Designing a minibinder for the archaeal protein Alba

The target is Alba, a DNA/RNA-binding protein from Archaea: MQRSSPPNHIFVGKKPVMSYAMSALIQLTQAGEIVVKARGMAISRAVDVAEIVTKRLGNGAFSVKDIRIGTEVVGEGSETRNVSSIEIVVGK

The starting design is a helical minibinder of 65 residues: SDEAEEKEDRLQLLYIESDEFRRFLKEFLEENAGSGLSPEELFRKFMRAFMRQFRRFVRRYLASQ

Structure prediction before any mutation:
Amino acid sequence: MQRSSPPNHIFVGKKPVMSYAMSALIQLTQAGEIVVKARGMAISRAVDVAEIVTKRLGNGAFSVKDIRIGTEVVGEGSETRNVSSIEIVVGK
Amino acid sequence: SDEAEEKEDRLQLLYIESDEFRRFLKEFLEENAGSGLSPEELFRKFMRAFMRQFRRFVRRYLASQ
């Protein structure tokens, strides 16, 4: 809602979980809040990222503020399918 | 390879749980407070410093095995 042009959204893909966690840490120190996003099989990795940054890296300064789950339609034409999605808000 | 990536991830987890990493992180944030670097520039600088410290940690860890 208030995130109309946020460079602090992190889509978790196939890079190492630690790479996403380090990026999240730096963005948190600058912006105070980030959103970790993932779909389908990457959802557990997004949870890993949020947990590493709040429990291992942040020295207690950050916590999970909100978790949003849902379903997204992916694909085009007759080849669409539903996939699960997650958004994890982390902040001070 | 996937096995090499998994081993590196485990070693990174071992390093970030150490007092050495905690001190490194604190010092990095203090040294760069008010630097004026963009978020992208700060992240790149952080990753270069992190990788230097991580590689030193790995060398010491493997030498102790």
């Amino acid at each position: 809602m208030q995130r109309s042009s946020p460079p602090n959204h992190i889509f978790v893909g196939k890079k190492p979980v630690m790479s996403y966690a380090m990026s999240a840490l730096i963005q948190l120190t600058q912006a105070g809040e980030i959103v970790v996003k993932a779909r389908g099989m990457a959802i557990s990795r997004a949870v890993d990222v949020a947990e590493i940054v709040t429990k291992r890296l942040g020295n207690g300064a950050f916590s999970v503020k909100d978790i949003r789950i849902g379903t997204e339609v992916v694909g085009e034409g007759s080849e669409t399918r539903n996939v699960s999605s997650i958004e994890i808000v982390v902040g001070k | 390879s996937d096995e090499a990536e998994e081993k590196e991830d485990r070693l990174q987890l071992l390093y970030i749980e150490s007092d050495e990493f905690r001190r490194f992180l604190k010092e990095f944030l203090e040294e760069n407070a008010g630097s004026g670097l963009s978020p992208e520039e700060l992240f790149r600088k952080f990753m270069r410093a992190f990788m230097r410290q991580f590689r030193r940690f790995v060398r010491r860890y493997l030498a102790s095995q």

The site lies on Alba's helices, where Met18, Met22, Leu25, Ile26 and Leu57 form a hydrophobic patch bordered by polar Ser19, Ser23 and Arg56. All structures and binding effects described here, however plausible, are computed predictions rather than measurements.

What do Phe21Ile, Leu42Tyr and Phe46Ser do together? The variant ranks worse and is dropped. The original residues touch Alba's Leu57, Ile26, Gln30 and Met22, whereas the variant has no reliable placement. Shrinking both phenylalanines may remove too much hydrophobic cover.

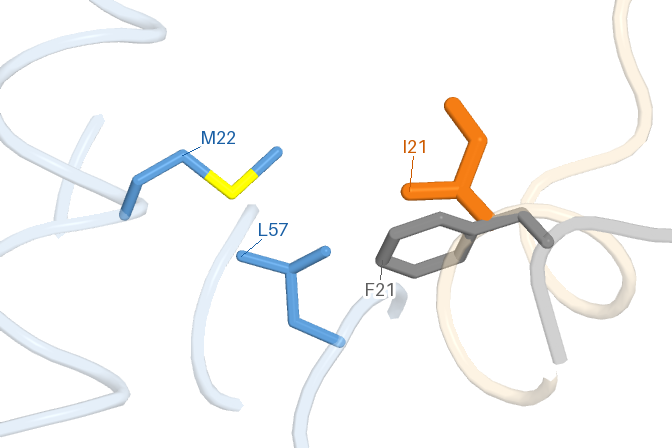
Phe21Ile is overlaid on the earlier pose near Alba's Met22 and Leu57, with the old side chain gray, the new one orange and target residues blue. In every panel, a dashed line is a polar contact in that particular model; the text goes by what most predictions agree on, which may be fewer bonds.

How does Phe43His, in the binder's third helix, fare? It is predicted to bind far better and becomes the best design so far. Histidine keeps phenylalanine's packing against Alba's Met22, Ser23 and Ile26, and adds hydrogen bonds to Ser23 and the Ser19 backbone. A ring with polar nitrogens seems to suit this border of the patch. The binder also shifts, bringing its first helix against Alba's Ile52 and Arg45.

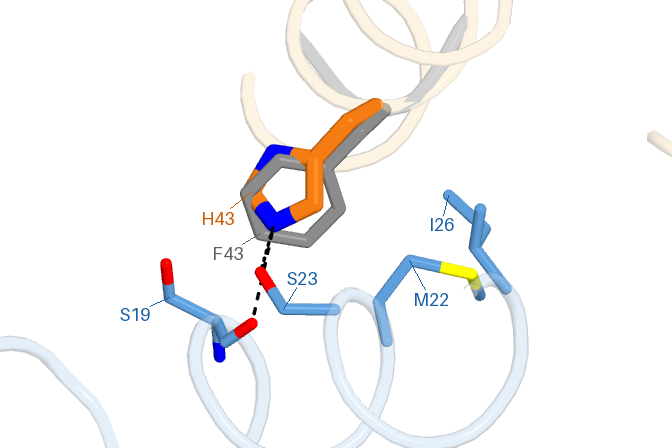
Phe43His is shown in the new pose with Alba's Ser19, Met22, Ser23 and Ile26.

Does Asp9Glu, in the first helix, matter? The modelled interaction gets much weaker. Aspartate forms a salt bridge with Alba's Arg45, while glutamate finds no lasting partner, and the shifted binder leaves Alba's Ile52. The charge is unchanged, so the extra length is the likely cause.

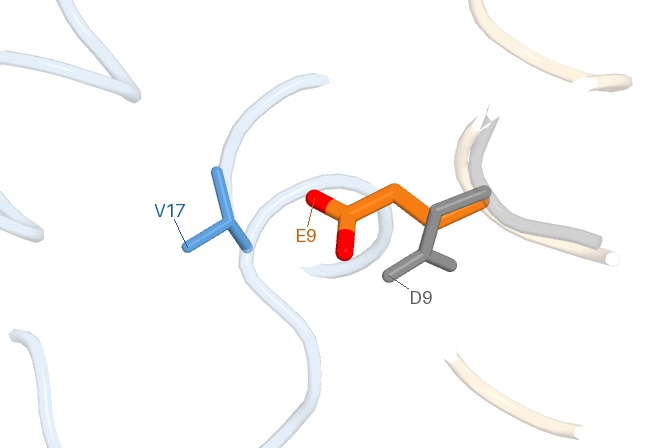
Asp9Glu is shown in the new pose near Alba's Val17.

What about Glu5Ala with Met47Gln? The pair is predicted to be harmful. Alanine gives up a salt bridge to Alba's Lys14, and position 47 moves from Alba's Met18 and Ser19 to Met22. Either the lost charge or a polar amide on the hydrophobic patch could be responsible.

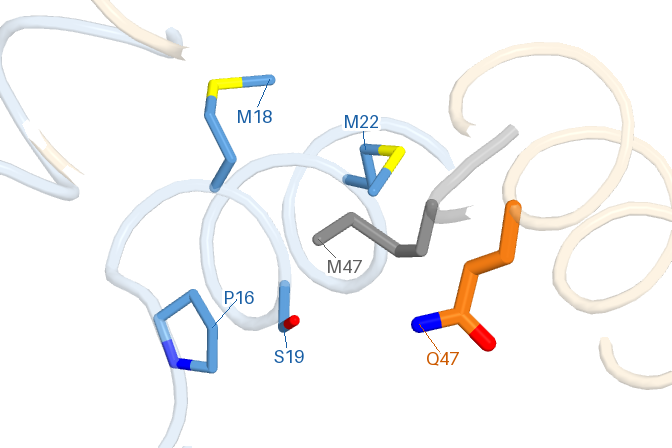
Met47Gln appears with Alba's Pro16, Met18, Ser19 and Met22.

What happens with Asp9Glu, Gln12His and Val58Ala? This variant ranks far worse. The salt bridge to Alba's Arg45 disappears again. Histidine rests on Alba's Met18 but lacks glutamine's hydrogen bond to that residue's backbone, and position 58 has no stable target contact in either form. Asp9Glu alone may be enough to explain the result.

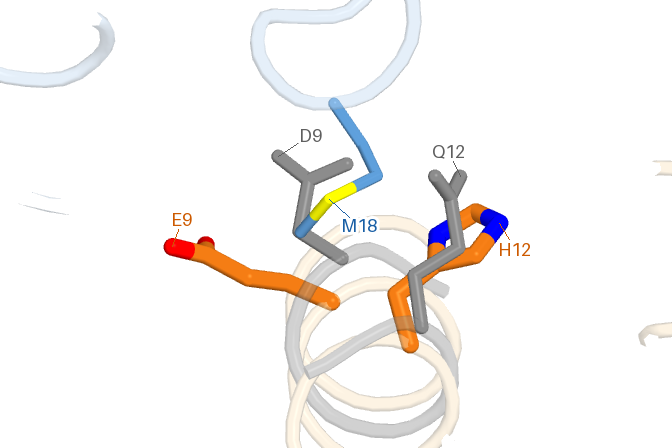
Gln12His and Asp9Glu are shown in the new pose with Alba's Met18.

How does Gln12Asn do alone? Predicted binding is much worse. Glutamine reaches from the first helix to Alba's Val17 and the Met18 backbone, whereas asparagine only grazes Val17. Binder Leu13 also loses Alba's Ile52. The same amide on a shorter stalk apparently cannot reach far enough.

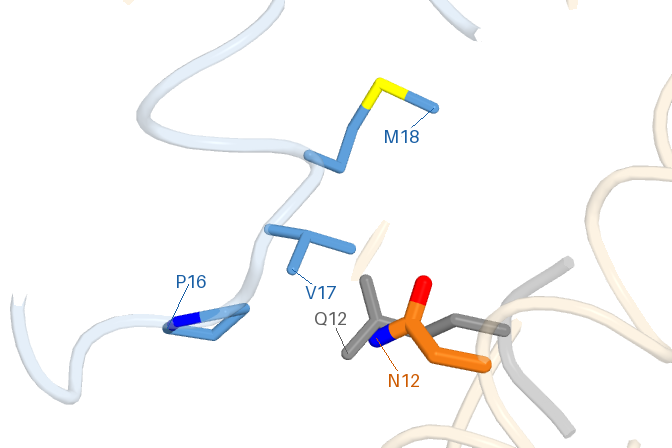
Gln12Asn is drawn beside Alba's Pro16, Val17 and Met18.

What follows from Arg10Tyr with Gln12Met? The design ranks far worse, and its position on Alba becomes uncertain. Tyrosine cannot reproduce arginine's salt bridge to Alba's Asp48, and methionine lacks the amide that bonds to the target's Met18 backbone. Either loss may matter.

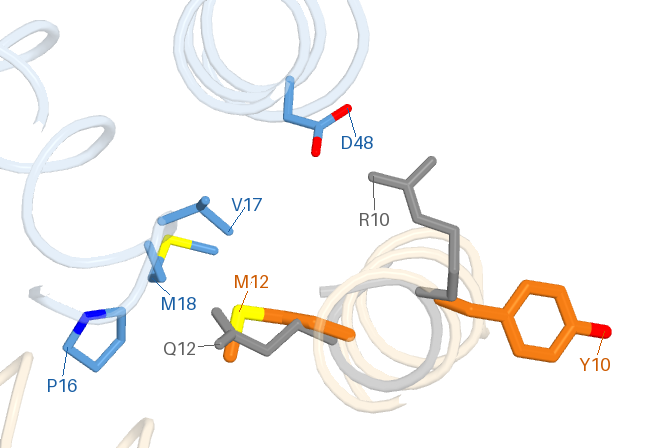
Gln12Met and Arg10Tyr are overlaid on the earlier pose near Alba's Val17, Met18 and Asp48.

What is the effect of Leu13Phe? It is predicted to be harmless, with no clear gain, so leucine stays. Both side chains lie against Alba's Ile52, suggesting that this first-helix position has room for a ring but no need of one.

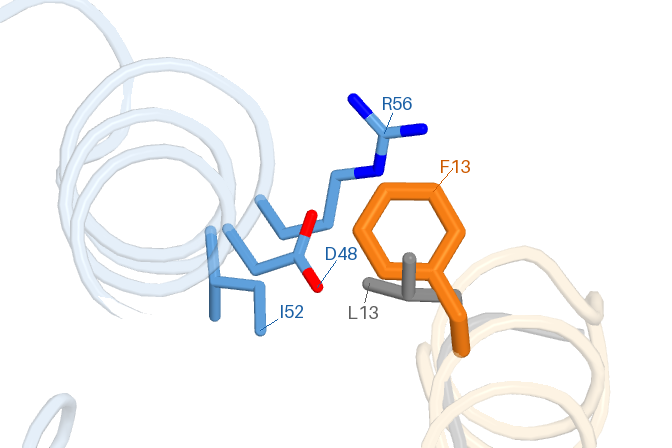
Leu13Phe appears with Alba's Asp48, Ile52 and Arg56.

How do Leu13Gln, Phe21Leu and His43Gly fare together? The variant is predicted to bind far worse and has no dependable pose. Glycine removes the ring that bonds to Alba's Ser19 and Ser23, while the other replacements alter side chains covering its Ile52, Met18 and Leu57. Their shares of the loss cannot be separated.

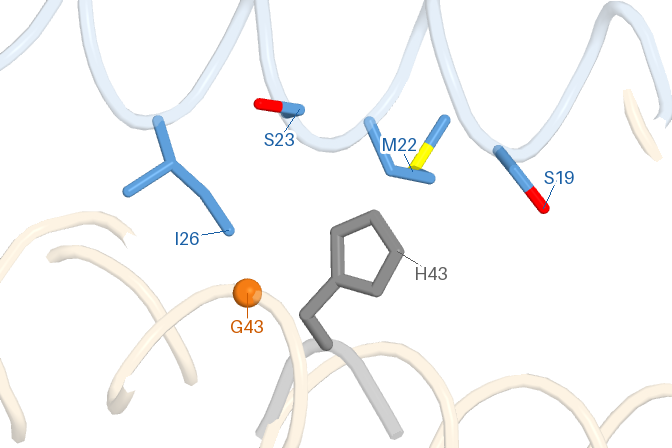
His43Gly is shown with Alba's Ser19, Met22, Ser23 and Ile26.

And His43Tyr with Phe46Leu? The pair ranks better, and both enter the best design so far. Tyrosine touches Alba's Met22 and Ser23 without histidine's hydrogen bonds. One turn along the helix, leucine meets Alba's Met22 and Ile26, where phenylalanine meets Met18 and Met22. The binder shifts, losing the salt bridge to Alba's Arg45 but bringing its own Leu25 against Alba's Leu25. A better hydrophobic fit may outweigh the polar losses, though neither replacement can take sole credit.

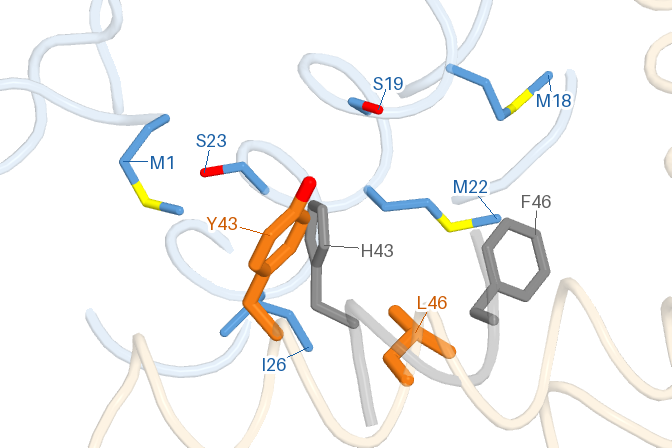
His43Tyr and Phe46Leu appear with Alba's Met18, Ser19, Met22, Ser23 and Ile26.

What comes of Glu3Pro, Pro39Ala and Tyr43His? The modelled interaction gets stronger, and all three are carried forward alongside Leu46. Histidine hydrogen-bonds to the side chain and backbone of Alba's Ser19, which tyrosine does not. Alanine trades proline's packing on Alba's Gln30 for a light brush with Ile26, Gln27 and Gln30, and position 3 stays out of contact. The hydrogen bonds are a plausible but unisolated cause.

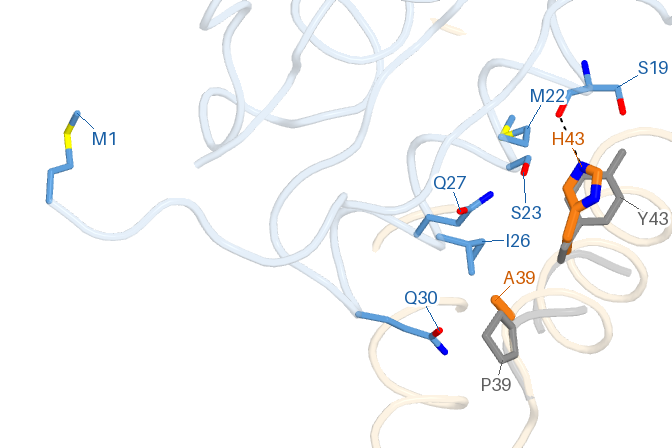
Tyr43His and Pro39Ala are drawn with Alba's Ser19, Met22, Ser23, Ile26, Gln27 and Gln30.

Do Gln12Tyr and Leu42Asn change the picture? They are predicted to be very harmful, leaving no trustworthy pose. Gln12 ordinarily lies on Alba's Met18, and Leu42 on its Ile26. A bulky ring may crowd the first spot, and a polar amide probably covers the second poorly.

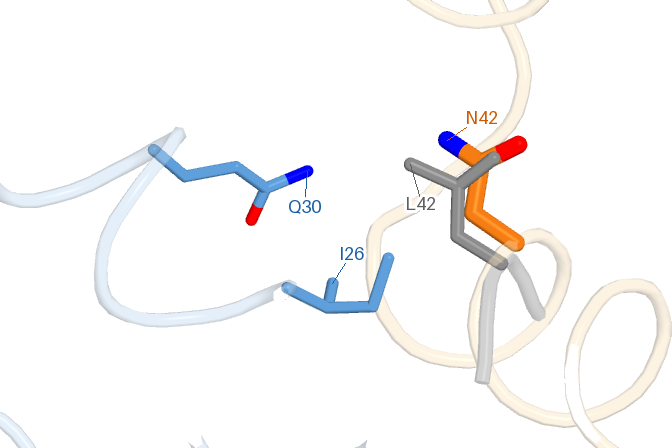
Leu42Asn is overlaid on the earlier pose near Alba's Ile26 and Gln30.

What does Glu17Asp do in the first helix? It ranks about the same, and glutamate is retained. The shorter acid keeps the salt bridge to Alba's Arg56, while binder Leu13 takes up packing against that arginine. Charge seems to count for more than length here.

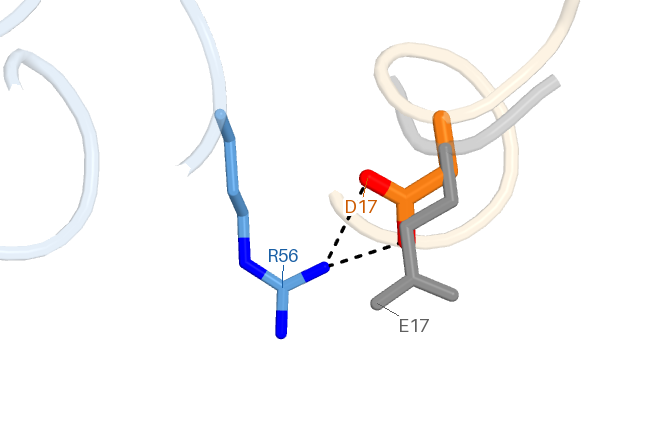
Glu17Asp is shown beside Alba's Arg56.

How does a variant with Leu25Lys, Phe28His and Leu42Val compare? Its modelled interaction is far weaker. In the second helix, lysine leaves Alba's Leu25 to hydrogen-bond with Asn59 and the Arg56 backbone. Histidine loses a faint contact with Alba's Ile26, which valine still touches. The new polar bonds apparently do not repay the lost hydrophobic packing.

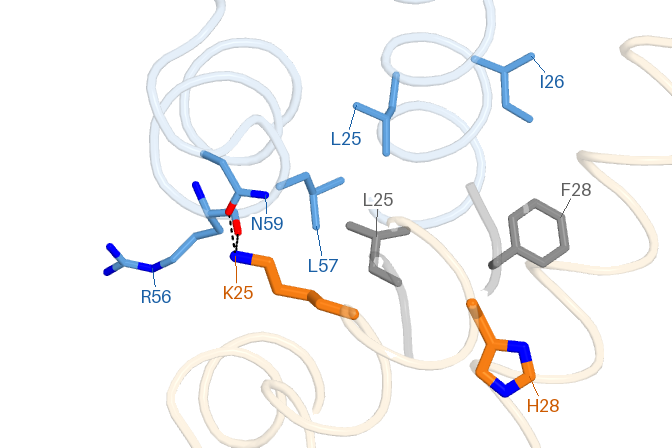
Binder replacements Leu25Lys and Phe28His appear with Alba's Leu25, Ile26, Arg56, Leu57 and Asn59.

What about Glu5Lys, Phe28Pro and Phe50Ala? Together they rank far worse. Alanine scarcely reaches Alba's Met18 and Met22, which the phenylalanine ring covers. Lysine bonds to the backbone of Alba's Lys14 but sits near the like-charged Arg45, and proline may distort the binder's second helix. Any of these could contribute.

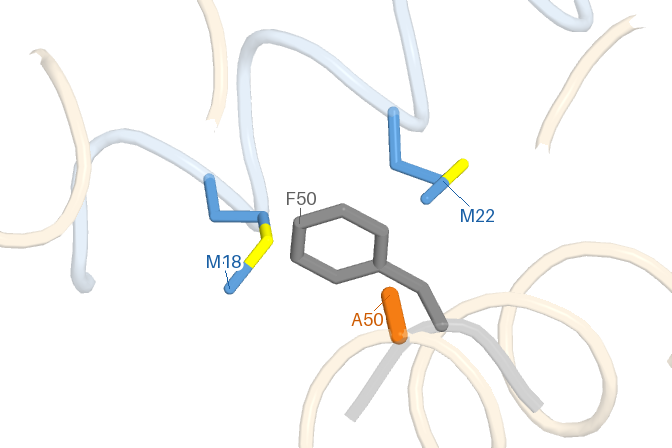
Phe50Ala is drawn with Alba's Met18 and Met22.

Where does Gln12Trp leave the design? It is predicted to bind much worse. Glutamine touches Alba's Met18, while tryptophan also reaches Val17 and Ile52, and binder Leu13 loses its hold on that isoleucine. The ring may displace its neighbor, but the contacts do not clearly explain so large a drop.

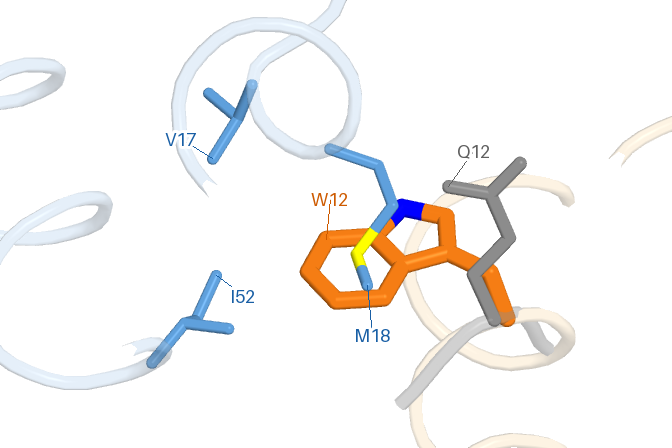
Gln12Trp appears with Alba's Val17, Met18 and Ile52.

What happens with Leu46Val and Phe50Lys? The modelled interaction weakens greatly. Valine keeps contact with Alba's Met22 but loses Ile26. Lysine still lies across Alba's Met18 and Met22, yet a flexible, charged chain is probably a poor substitute for a ring there.

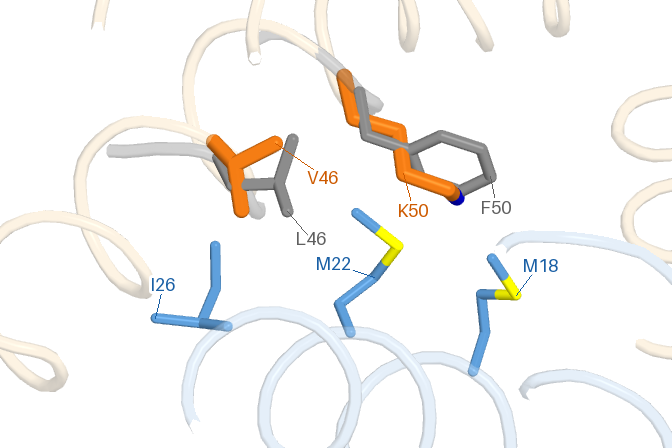
Phe50Lys and Leu46Val are shown with Alba's Met18, Met22 and Ile26.

The best design overall carries Glu3Pro, Pro39Ala, Phe43His and Phe46Leu, has a confidently predicted interface, and ranks far better than the start: SDPAEEKEDRLQLLYIESDEFRRFLKEFLEENAGSGLSAEELHRKLMRAFMRQFRRFVRRYLASQ

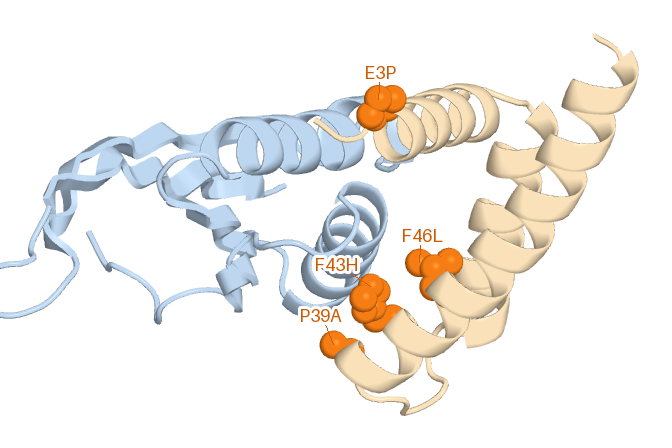
The whole complex shows Alba in pale blue and the binder in pale orange, with side chains that differ from the start as orange spheres.

The predictions favor a hydrophobic binder face, made of Ile16, Phe21, Leu25, Leu42, Leu46, Met47 and Phe50, over Alba's patch around Met18, Met22 and Ile26. Binder position 13 accepts leucine or phenylalanine against Alba's Ile52. At the rim, they favor histidine at 43 to bond with Alba's Ser19, glutamine at 12 beside its Met18, and an acid of either length at 17 facing its Arg56.

They argue against replacing binder Gln12, since both a shorter amide and a large ring rank far worse alone, and against lengthening Asp9 where it pairs with Alba's Arg45. They also disfavor small, polar or charged replacements on the hydrophobic face, although that evidence comes from variants with several changes at once.